# Stepwise mutation of a minibinder against a PARP-type domain

The target was a PARP-type domain-containing protein from Saprolegniaceae.

Target sequence: MTQNPWTLNTLPVIGTATTDGCLCQACKENISQGDIRVGLIFHHLNGYIALDWHHLTCCENPWHLPTLEGFDLLNDKEKTQVHAFIKQSKVGA

Starting binder sequence: SNYSFVIMLGPDAPFFSTPEFEERLLRRASSEEELRRYVDEVFEDMRREAIKRGNPVDEALFERSREAFLESLIRRFRQ

The predicted pose of the binder on its target:
Amino acid sequence: MTQNPWTLNTLPVIGTATTDGCLCQACKENISQGDIRVGLIFHHLNGYIALDWHHLTCCENPWHLPTLEGFDLLNDKEKTQVHAFIKQSKVGA
Amino acid sequence: SNYSFVIMLGPDAPFFSTPEFEERLLRRASSEEELRRYVDEVFEDMRREAIKRGNPVDEALFERSREAFLESLIRRFRQ
Repeated sequence: MTQNPWTLNTLPVIGTATTDGCLCQACKENISQGDIRVGLIFHHLNGYIALDWHHLTCCENPWHLPTLEGFDLLNDKEKTQVHAFIKQSKVGA
Repeated sequence: SNYSFVIMLGPDAPFFSTPEFEERLLRRASSEEELRRYVDEVFEDMRREAIKRGNPVDEALFERSREAFLESLIRRFRQ
């Protein structure tokens, strides 16, 4: 079975940004390297799927974040940051 | 989560293929030349989407990803 070096078996949709070049699609501001980012799935009209990256704090419905692919790969500080944001956001729902 | 491949155009520019998308390309093409043209068009479209989103494209990774995706489809087209 030939493996393609660019192919991943799974893709984390929550994680930390690997570079400083990523742009949040909600606020249009840069997502800094190392910051938590969340990818929203976008089904493109041409049939492929794209990810729209967002700052953690720009997510409107954060209570589902712990169920997302990649959450378990976050370190303890990052998981705490996500849970703190969820707690804050329940008041504004 | 019904993805066939992750297509990386850059470290922050992932795109996804699905079996349905791949089958559509294979059905539309009447020749390997036409299949290559469709794949080229899709990859240029993904490049434009990455640029629009502010996600850097790595040209070497783009070329490798395109060739790998095309090779996978050509094998299936020949069947």

All structures and effects described here were computed, and none was measured by experiment.

## 1. Positions 21 and 46

The starting binder, the first template, received F to Q at position 21 and M to D at position 46. F21 in helix 1 had rested against target N46 and G47, and M46 in helix 2 against target Y48. The predicted effect was much weaker binding. No reliable complex emerged, possibly because polar side chains made a poor cover for this patch of the target.

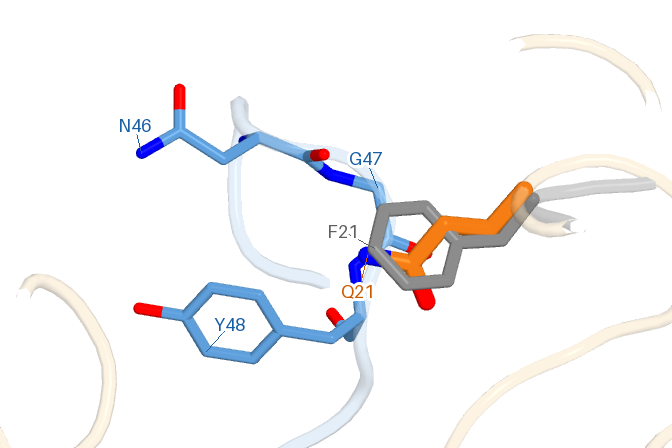
F to Q at position 21, overlaid on the template's pose, with the old side chain gray, the new one orange and target N46, G47 and Y48 blue. Here and below, any dashes link polar atoms that lie close in one sampled model; some don't hold up in repeat predictions, and the text doesn't count them.

## 2. Positions 16 and 46

The mutations were F to L at position 16 and M to P at position 46. F16 in strand 2 had touched target L11, I49 and L51 and paired with the I49 backbone, while M46 had touched target Y48. In this variant, modelled binding was weaker than in the template. Its placement was uncertain. Leucine may have underfilled the hydrophobic site, or proline may have disturbed helix 2.

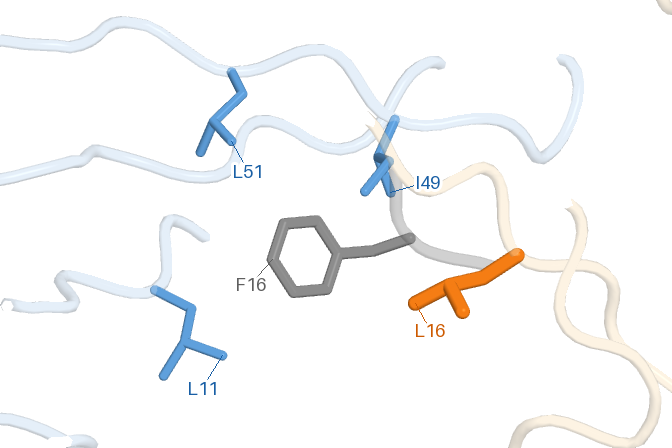
F to L at position 16, with target L11, I49 and L51.

## 3. Positions 14 and 38

This step combined P to T at position 14 with Y to I at position 38. P14 in strand 2 had touched target L11, L51 and W53, whereas Y38 in helix 2 had no stable contact. The variant showed a large predicted affinity gain and became the template.

T14 packed against target L51 and formed a backbone hydrogen bond with it. Binder N55 gained a hydrogen bond to the target L23 backbone, and binder V42 left target Y48. Unlike proline, threonine has a backbone NH, which plausibly extended the strand pairing, although neither mutation was tested alone.

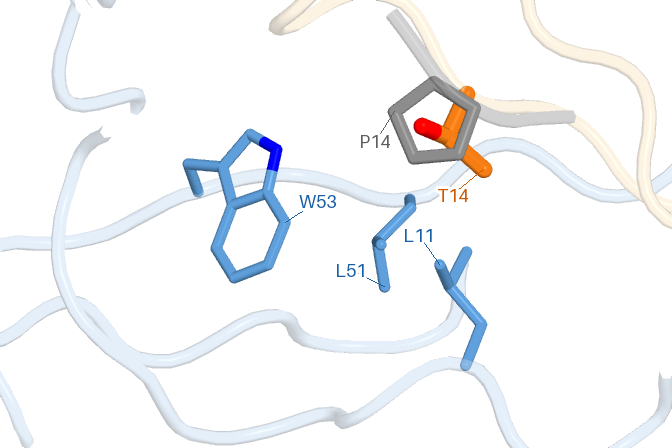
P to T at position 14, with target L11, L51 and W53.

## 4. Positions 5 and 15

The new template received F to L at position 5 and F to I at position 15. F5 in strand 1 had no lasting contact, and F15 in strand 2 lay against target Y48 and A50. Bearing these mutations, the binder was predicted to bind much less strongly. I15 kept both partners and L5 gained none, but binder D45 lost its packing against target Y48, and binder N55 its hydrogen bond. The flat ring at position 15 may have helped seat target Y48.

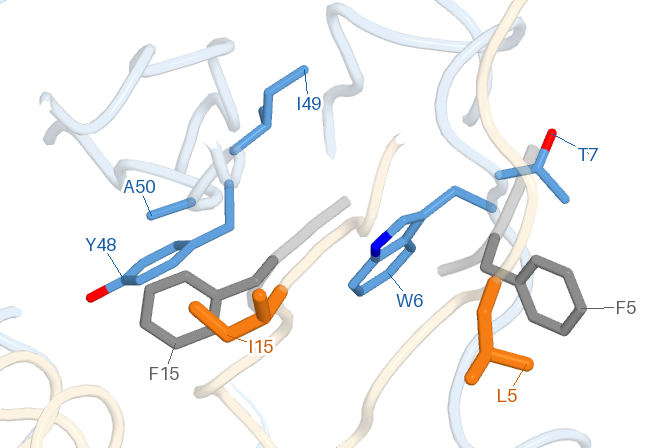
F to I at position 15 and F to L at position 5, with target W6, T7, Y48, I49 and A50.

## 5. Positions 45 and 49

Helix 2 received D to H at position 45 and E to V at position 49. D45 had hydrogen-bonded to target N46 and Y48, and E49 to target H44. With these mutations engineered in, the binder was expected to be a far looser partner. It could not be placed with confidence, perhaps because both hydrogen-bonding carboxylates had been removed.

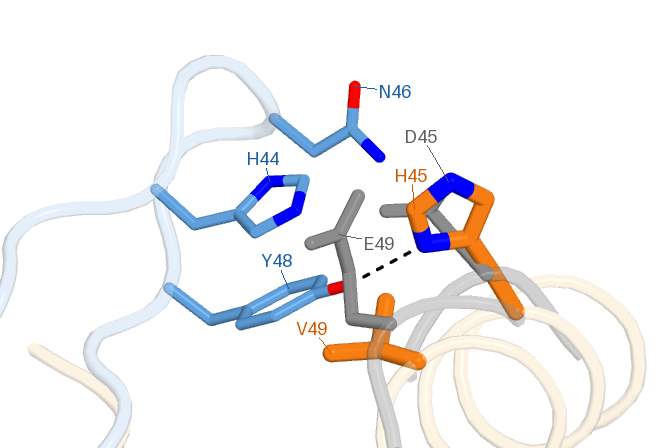
D to H at position 45 and E to V at position 49, with target H44, N46 and Y48.

## 6. Positions 65 and 68

Helix 3 received S to I at position 65 and A to I at position 68, where neither old residue had consistently reached the target. The computed effect was weaker binding. I65 met target W6 and I68 met target N4, while binder N55 lost its hydrogen bond. Added hydrophobic contact here apparently did not repay the cost of accommodating bulkier side chains.

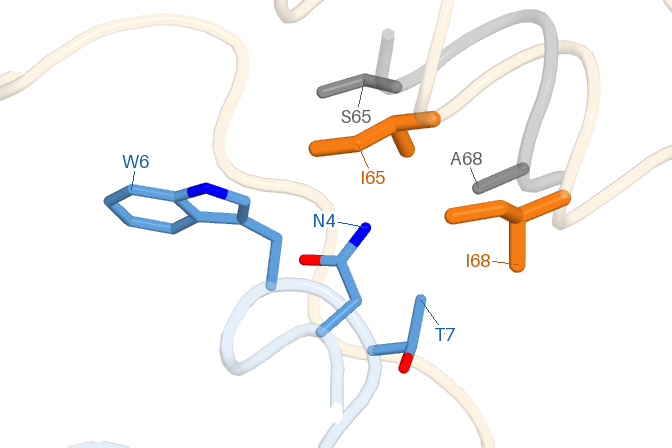
A to I at position 68 and S to I at position 65, with target N4, W6 and T7.

## 7. Positions 15 and 65

The mutations were F to Y at position 15 and S to R at position 65. Only F15 had regular partners, target Y48 and A50. In this variant, predicted binding was far weaker than in the template. Y15 retained those partners, R65 found none, and the hydrogen bond from binder N55 disappeared. The added hydroxyl may have been poorly accommodated, but the contacts did not explain so large a loss.

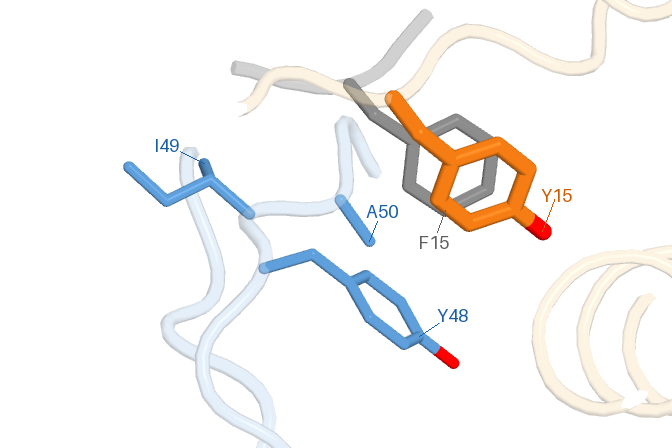
F to Y at position 15, with target Y48, I49 and A50.

## 8. Positions 6 and 14

This step paired V to I at position 6 with T to I at position 14. V6 in strand 1 had grazed target W6, and T14 had paired with target L51. Predicted affinity was about level, and the template was retained. I6 reached target T7 and L11, while I14 added target L11 and kept the backbone bond. Binder N55 lost its hydrogen bond. Backbone pairing may thus have mattered more at position 14 than the hydroxyl.

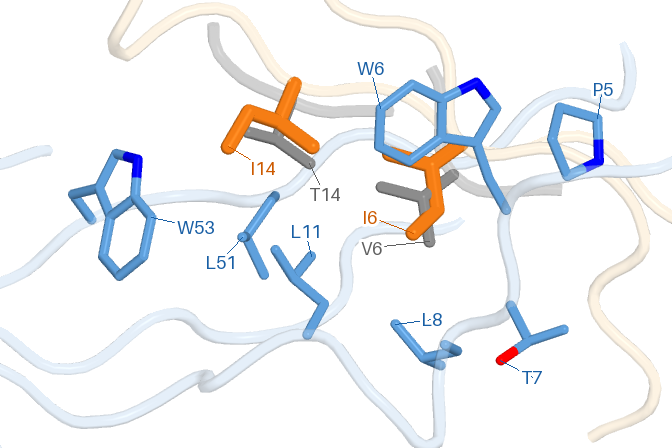
T to I at position 14 and V to I at position 6, with target residues including W6, T7, L11 and L51.

## 9. Positions 21 and 69

The template received F to K at position 21 and F to H at position 69. F21 had covered target G47 and Y48, while F69 in helix 3 had no persistent contact. With these substitutions, the binder was predicted to bind much less strongly. No dependable arrangement was found. As in step 1, losing the ring at position 21 was a plausible cause, though H69 could also have affected the fold.

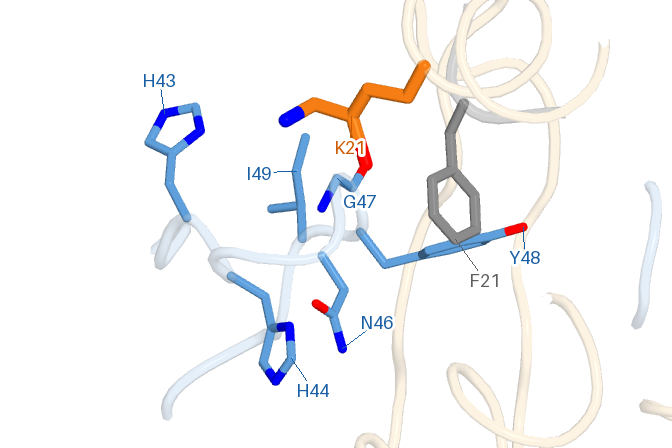
F to K at position 21, with target residues including N46, G47 and Y48.

## 10. Positions 45 and 68

The mutations were D to E at position 45 and A to V at position 68. D45 had engaged target N46 and Y48, and A68 had no regular partner. Together they made the binder a much looser partner in the prediction. E45 still hydrogen-bonded to target N46 but lost Y48, and V68 gained nothing. Since the charge was conserved, the site appeared sensitive to side-chain length.

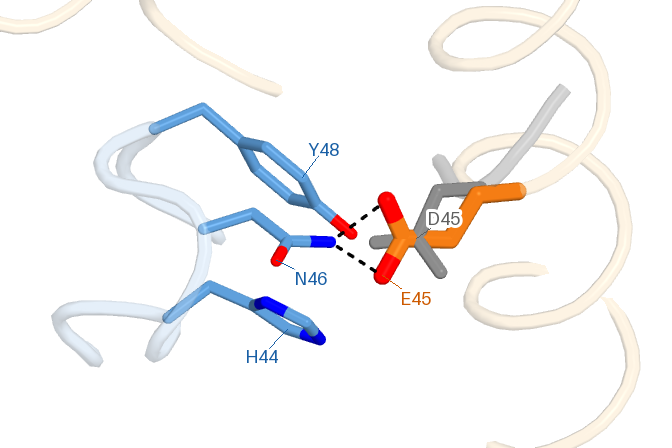
D to E at position 45, with target H44, N46 and Y48.

## 11. Positions 49 and 53

Helix 2 received E to R at position 49 and R to F at position 53. E49 had hydrogen-bonded to target H44, while R53 had engaged target Q25 and formed a salt bridge with target D52. The expected effect was weaker binding.

R49 left H44, took over the salt bridge and touched target F42 and A50. F53 lay against target Q25 and made a backbone bond with target L23. Binder D12 traded packing against target C22 for a hydrogen bond to target T18, and binder N55 lost its bond. The rearranged network seemed an incomplete substitute for the original.

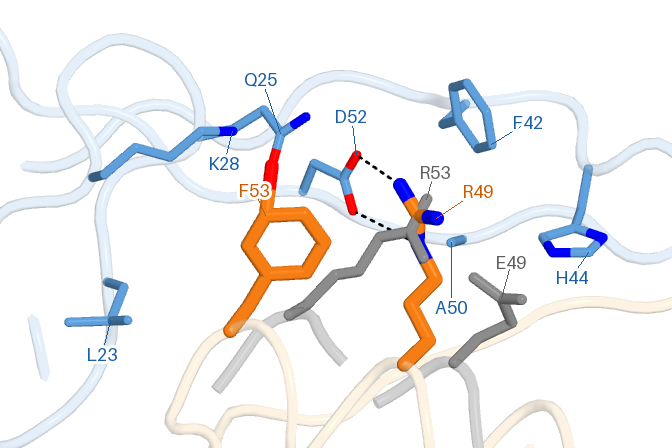
R to F at position 53 and E to R at position 49, with target residues including Q25, F42, H44 and D52.

## 12. Positions 8 and 64

This step combined M to N at position 8, in strand 1, with R to E at position 64, in helix 3. Neither old residue had a stable contact. In this variant, modelled binding was stronger than in the template, which it replaced.

N8 only brushed target T2 and N4, as E64 did target M1, but binder T14 gained a hydrogen bond to target N4. The target's N-terminal segment may have settled more favorably beside the binder, although the share of each mutation was unresolved.

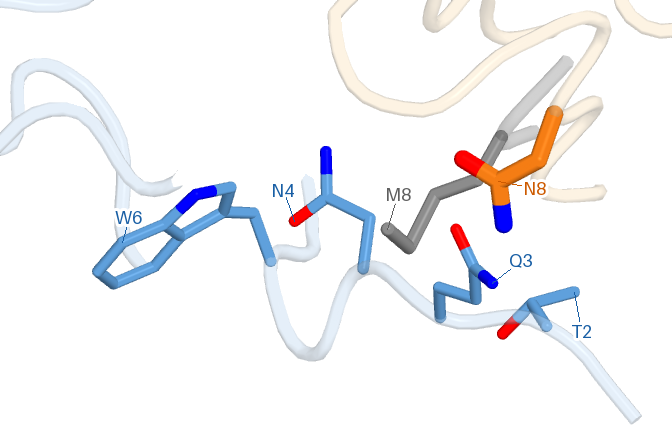
M to N at position 8, with target T2, Q3, N4 and W6.

## 13. Positions 6 and 45

The updated template received V to M at position 6 and D to H at position 45. V6 had skimmed target W6, while D45 had hydrogen-bonded to target N46 and Y48 and packed against the latter. The result was a large predicted affinity loss. M6 remained marginal, and H45 kept the hydrogen bonds but moved its packing to N46. Binder S4 left target L8, while binder D12, T18 and F21 gained contacts. As with glutamate, poorer packing against Y48 may have contributed.

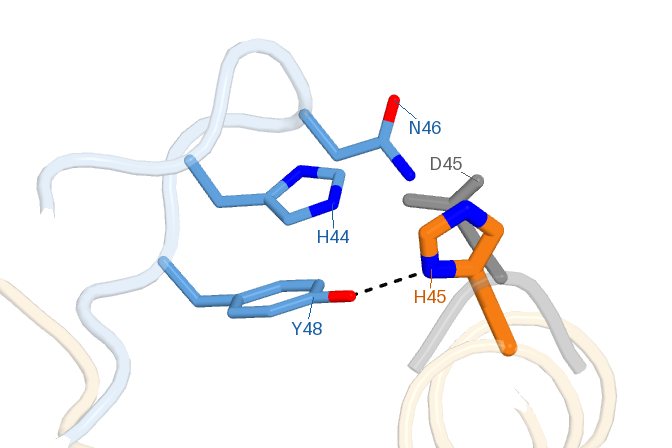
D to H at position 45, with target H44, N46 and Y48.

## 14. Positions 15 and 55

The mutations were F to Y at position 15 and N to M at position 55. F15 had touched target Y48 and A50, and loop residue N55 had hydrogen-bonded to the target L23 backbone. Bearing both, the binder was computed to bind far less strongly.

Y15 kept its partners and M55 met target C22 instead of L23, but the binder shifted. Despite new backbone bonds from binder D12 and R53, contacts with target N4, W6 and L8 were lost. Together with step 7, this suggested a poor fit for tyrosine, without isolating it.

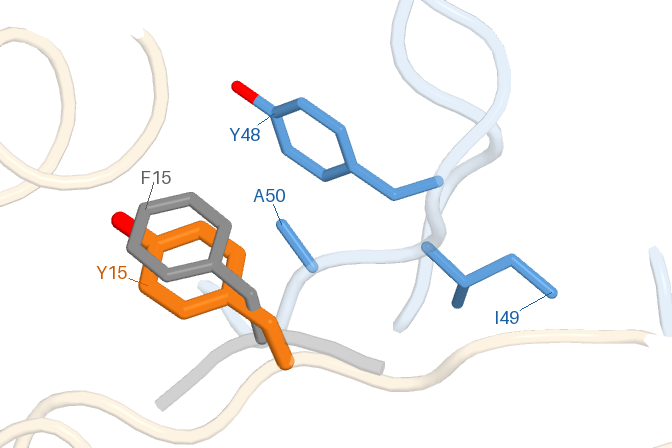
F to Y at position 15, with target Y48, I49 and A50.

## 15. Positions 12 and 45

This step paired D to Q at position 12 with D to Y at position 45. Loop residue D12 had formed a salt bridge with target R37, hydrogen-bonded to target T19 and touched target C22. D45 had engaged target N46 and Y48. So modified, the binder was predicted to be a far looser partner. Its position was unresolved. Neutral glutamine could not preserve the salt bridge, and tyrosine was probably too bulky.

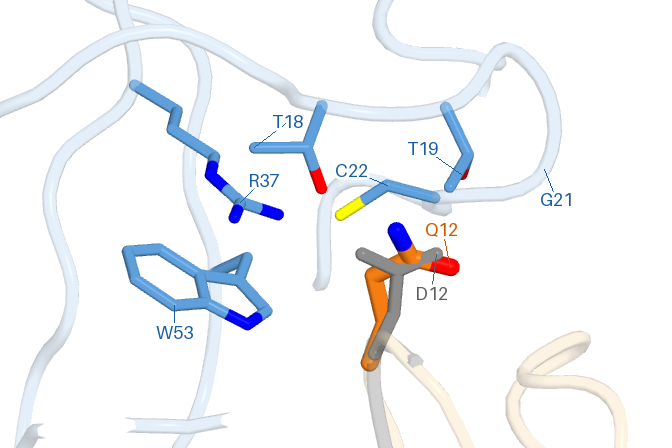
D to Q at position 12, overlaid on the template's pose, with target residues including T19, C22 and R37.

## 16. Positions 15 and 53

The template received F to A at position 15 and R to Q at position 53. F15 had contacted target Y48 and A50, and R53 target Q25, F42 and D52. The modelled effect was much weaker binding. No trustworthy complex was obtained, consistent with losing an aromatic packing surface and a salt bridge together.

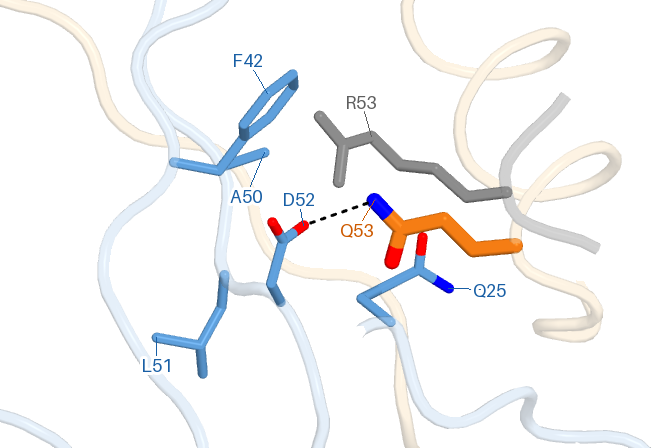
R to Q at position 53, with target residues including Q25, F42 and D52.

## 17. Positions 18 and 24

The mutations were T to N at position 18 and R to K at position 24. Binder T18, in a loop, had lightly touched target L8 and I49, and R24 in helix 1 had grazed target N46 and G47. In this variant, predicted binding was weaker than in the template. N18 brushed target G47 and I49, and K24 had no lasting contact. Binder T14 lost target N4 and binder F16 lost target T7, suggesting an indirect effect on strand 2.

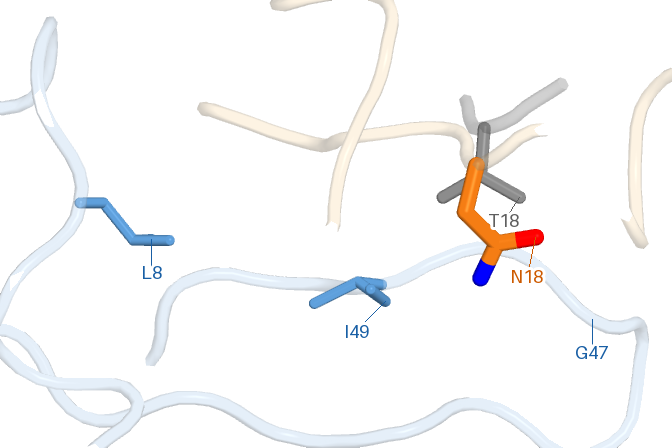
T to N at position 18, with target L8, G47 and I49.

## 18. Positions 46 and 49

Helix 2 received M to Q at position 46 and E to L at position 49. M46 had leaned on target Y48, and E49 had hydrogen-bonded to target H44. The variant showed a large loss of predicted affinity and no well-defined binding mode. Both mutations probably mismatched their sites, with a polar amide replacing a hydrophobic contact and a hydrocarbon replacing a hydrogen-bond acceptor.

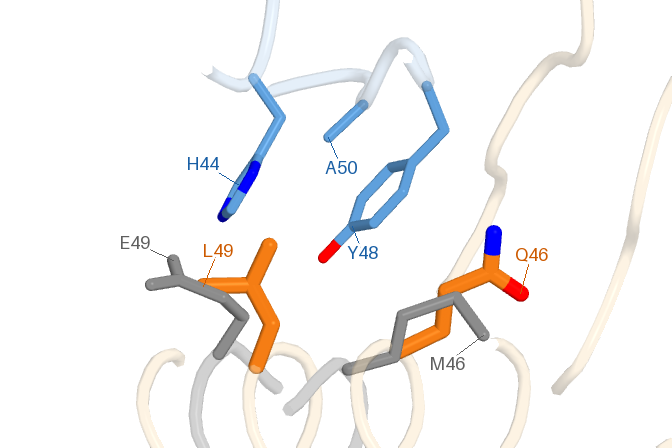
E to L at position 49 and M to Q at position 46, with target H44, Y48 and A50.

## 19. Positions 16 and 21

This step combined F to W at position 16 with F to V at position 21. F16 had nestled among target W6, T7, L8, L11 and I49, and F21 against target G47 and Y48. Carrying these mutations, the binder was expected to bind much less strongly. It could not be reliably positioned. Tryptophan may have crowded its site, or valine may have fallen short of the target.

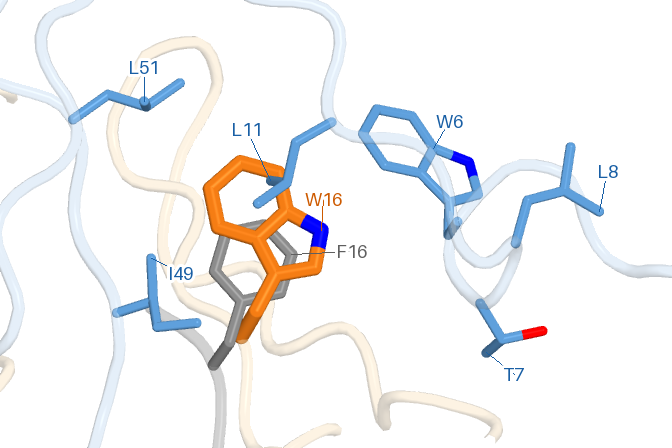
F to W at position 16, with target W6, T7, L8, L11, I49 and L51.

## Final design and target preferences

The best design came from step 12 and was predicted to bind far more strongly than the starting binder. It carried P to T at position 14, Y to I at position 38, M to N at position 8 and R to E at position 64.

Final binder sequence: SNYSFVINLGPDATFFSTPEFEERLLRRASSEEELRRIVDEVFEDMRREAIKRGNPVDEALFEESREAFLESLIRRFRQ

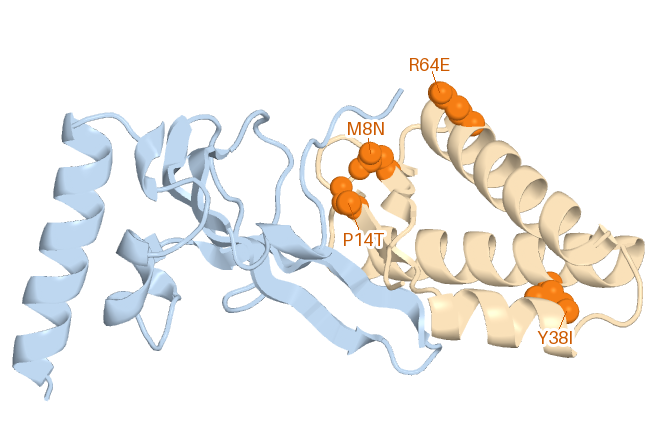
The final complex, with the target pale blue, the binder pale orange and side chains that differ from the start as orange spheres.

Because mutations came in pairs, preferences at single positions remained inferences. The predictions favored a binder strand paired with target I49 and L51, with a backbone NH at position 14 (threonine or isoleucine) and phenylalanines at 15 and 16. Around target Y48, they favored the binder's aromatic F21, hydrophobic M46 and short, acidic D45. The preferred polar anchors were binder D12 with target R37, binder E49 with target H44, and binder R53 with target D52, while binder N55 reached the target L23 backbone.

The predictions disfavored variants that resized the phenylalanines at 15, 16 and 21, placed polar residues at 21 or 46, enlarged residue 45, removed or relocated the anchoring charges, or added bulk at 65 and 68. They favored keeping the anchoring side chains intact and avoiding proline where the binder's strand pairs with the target.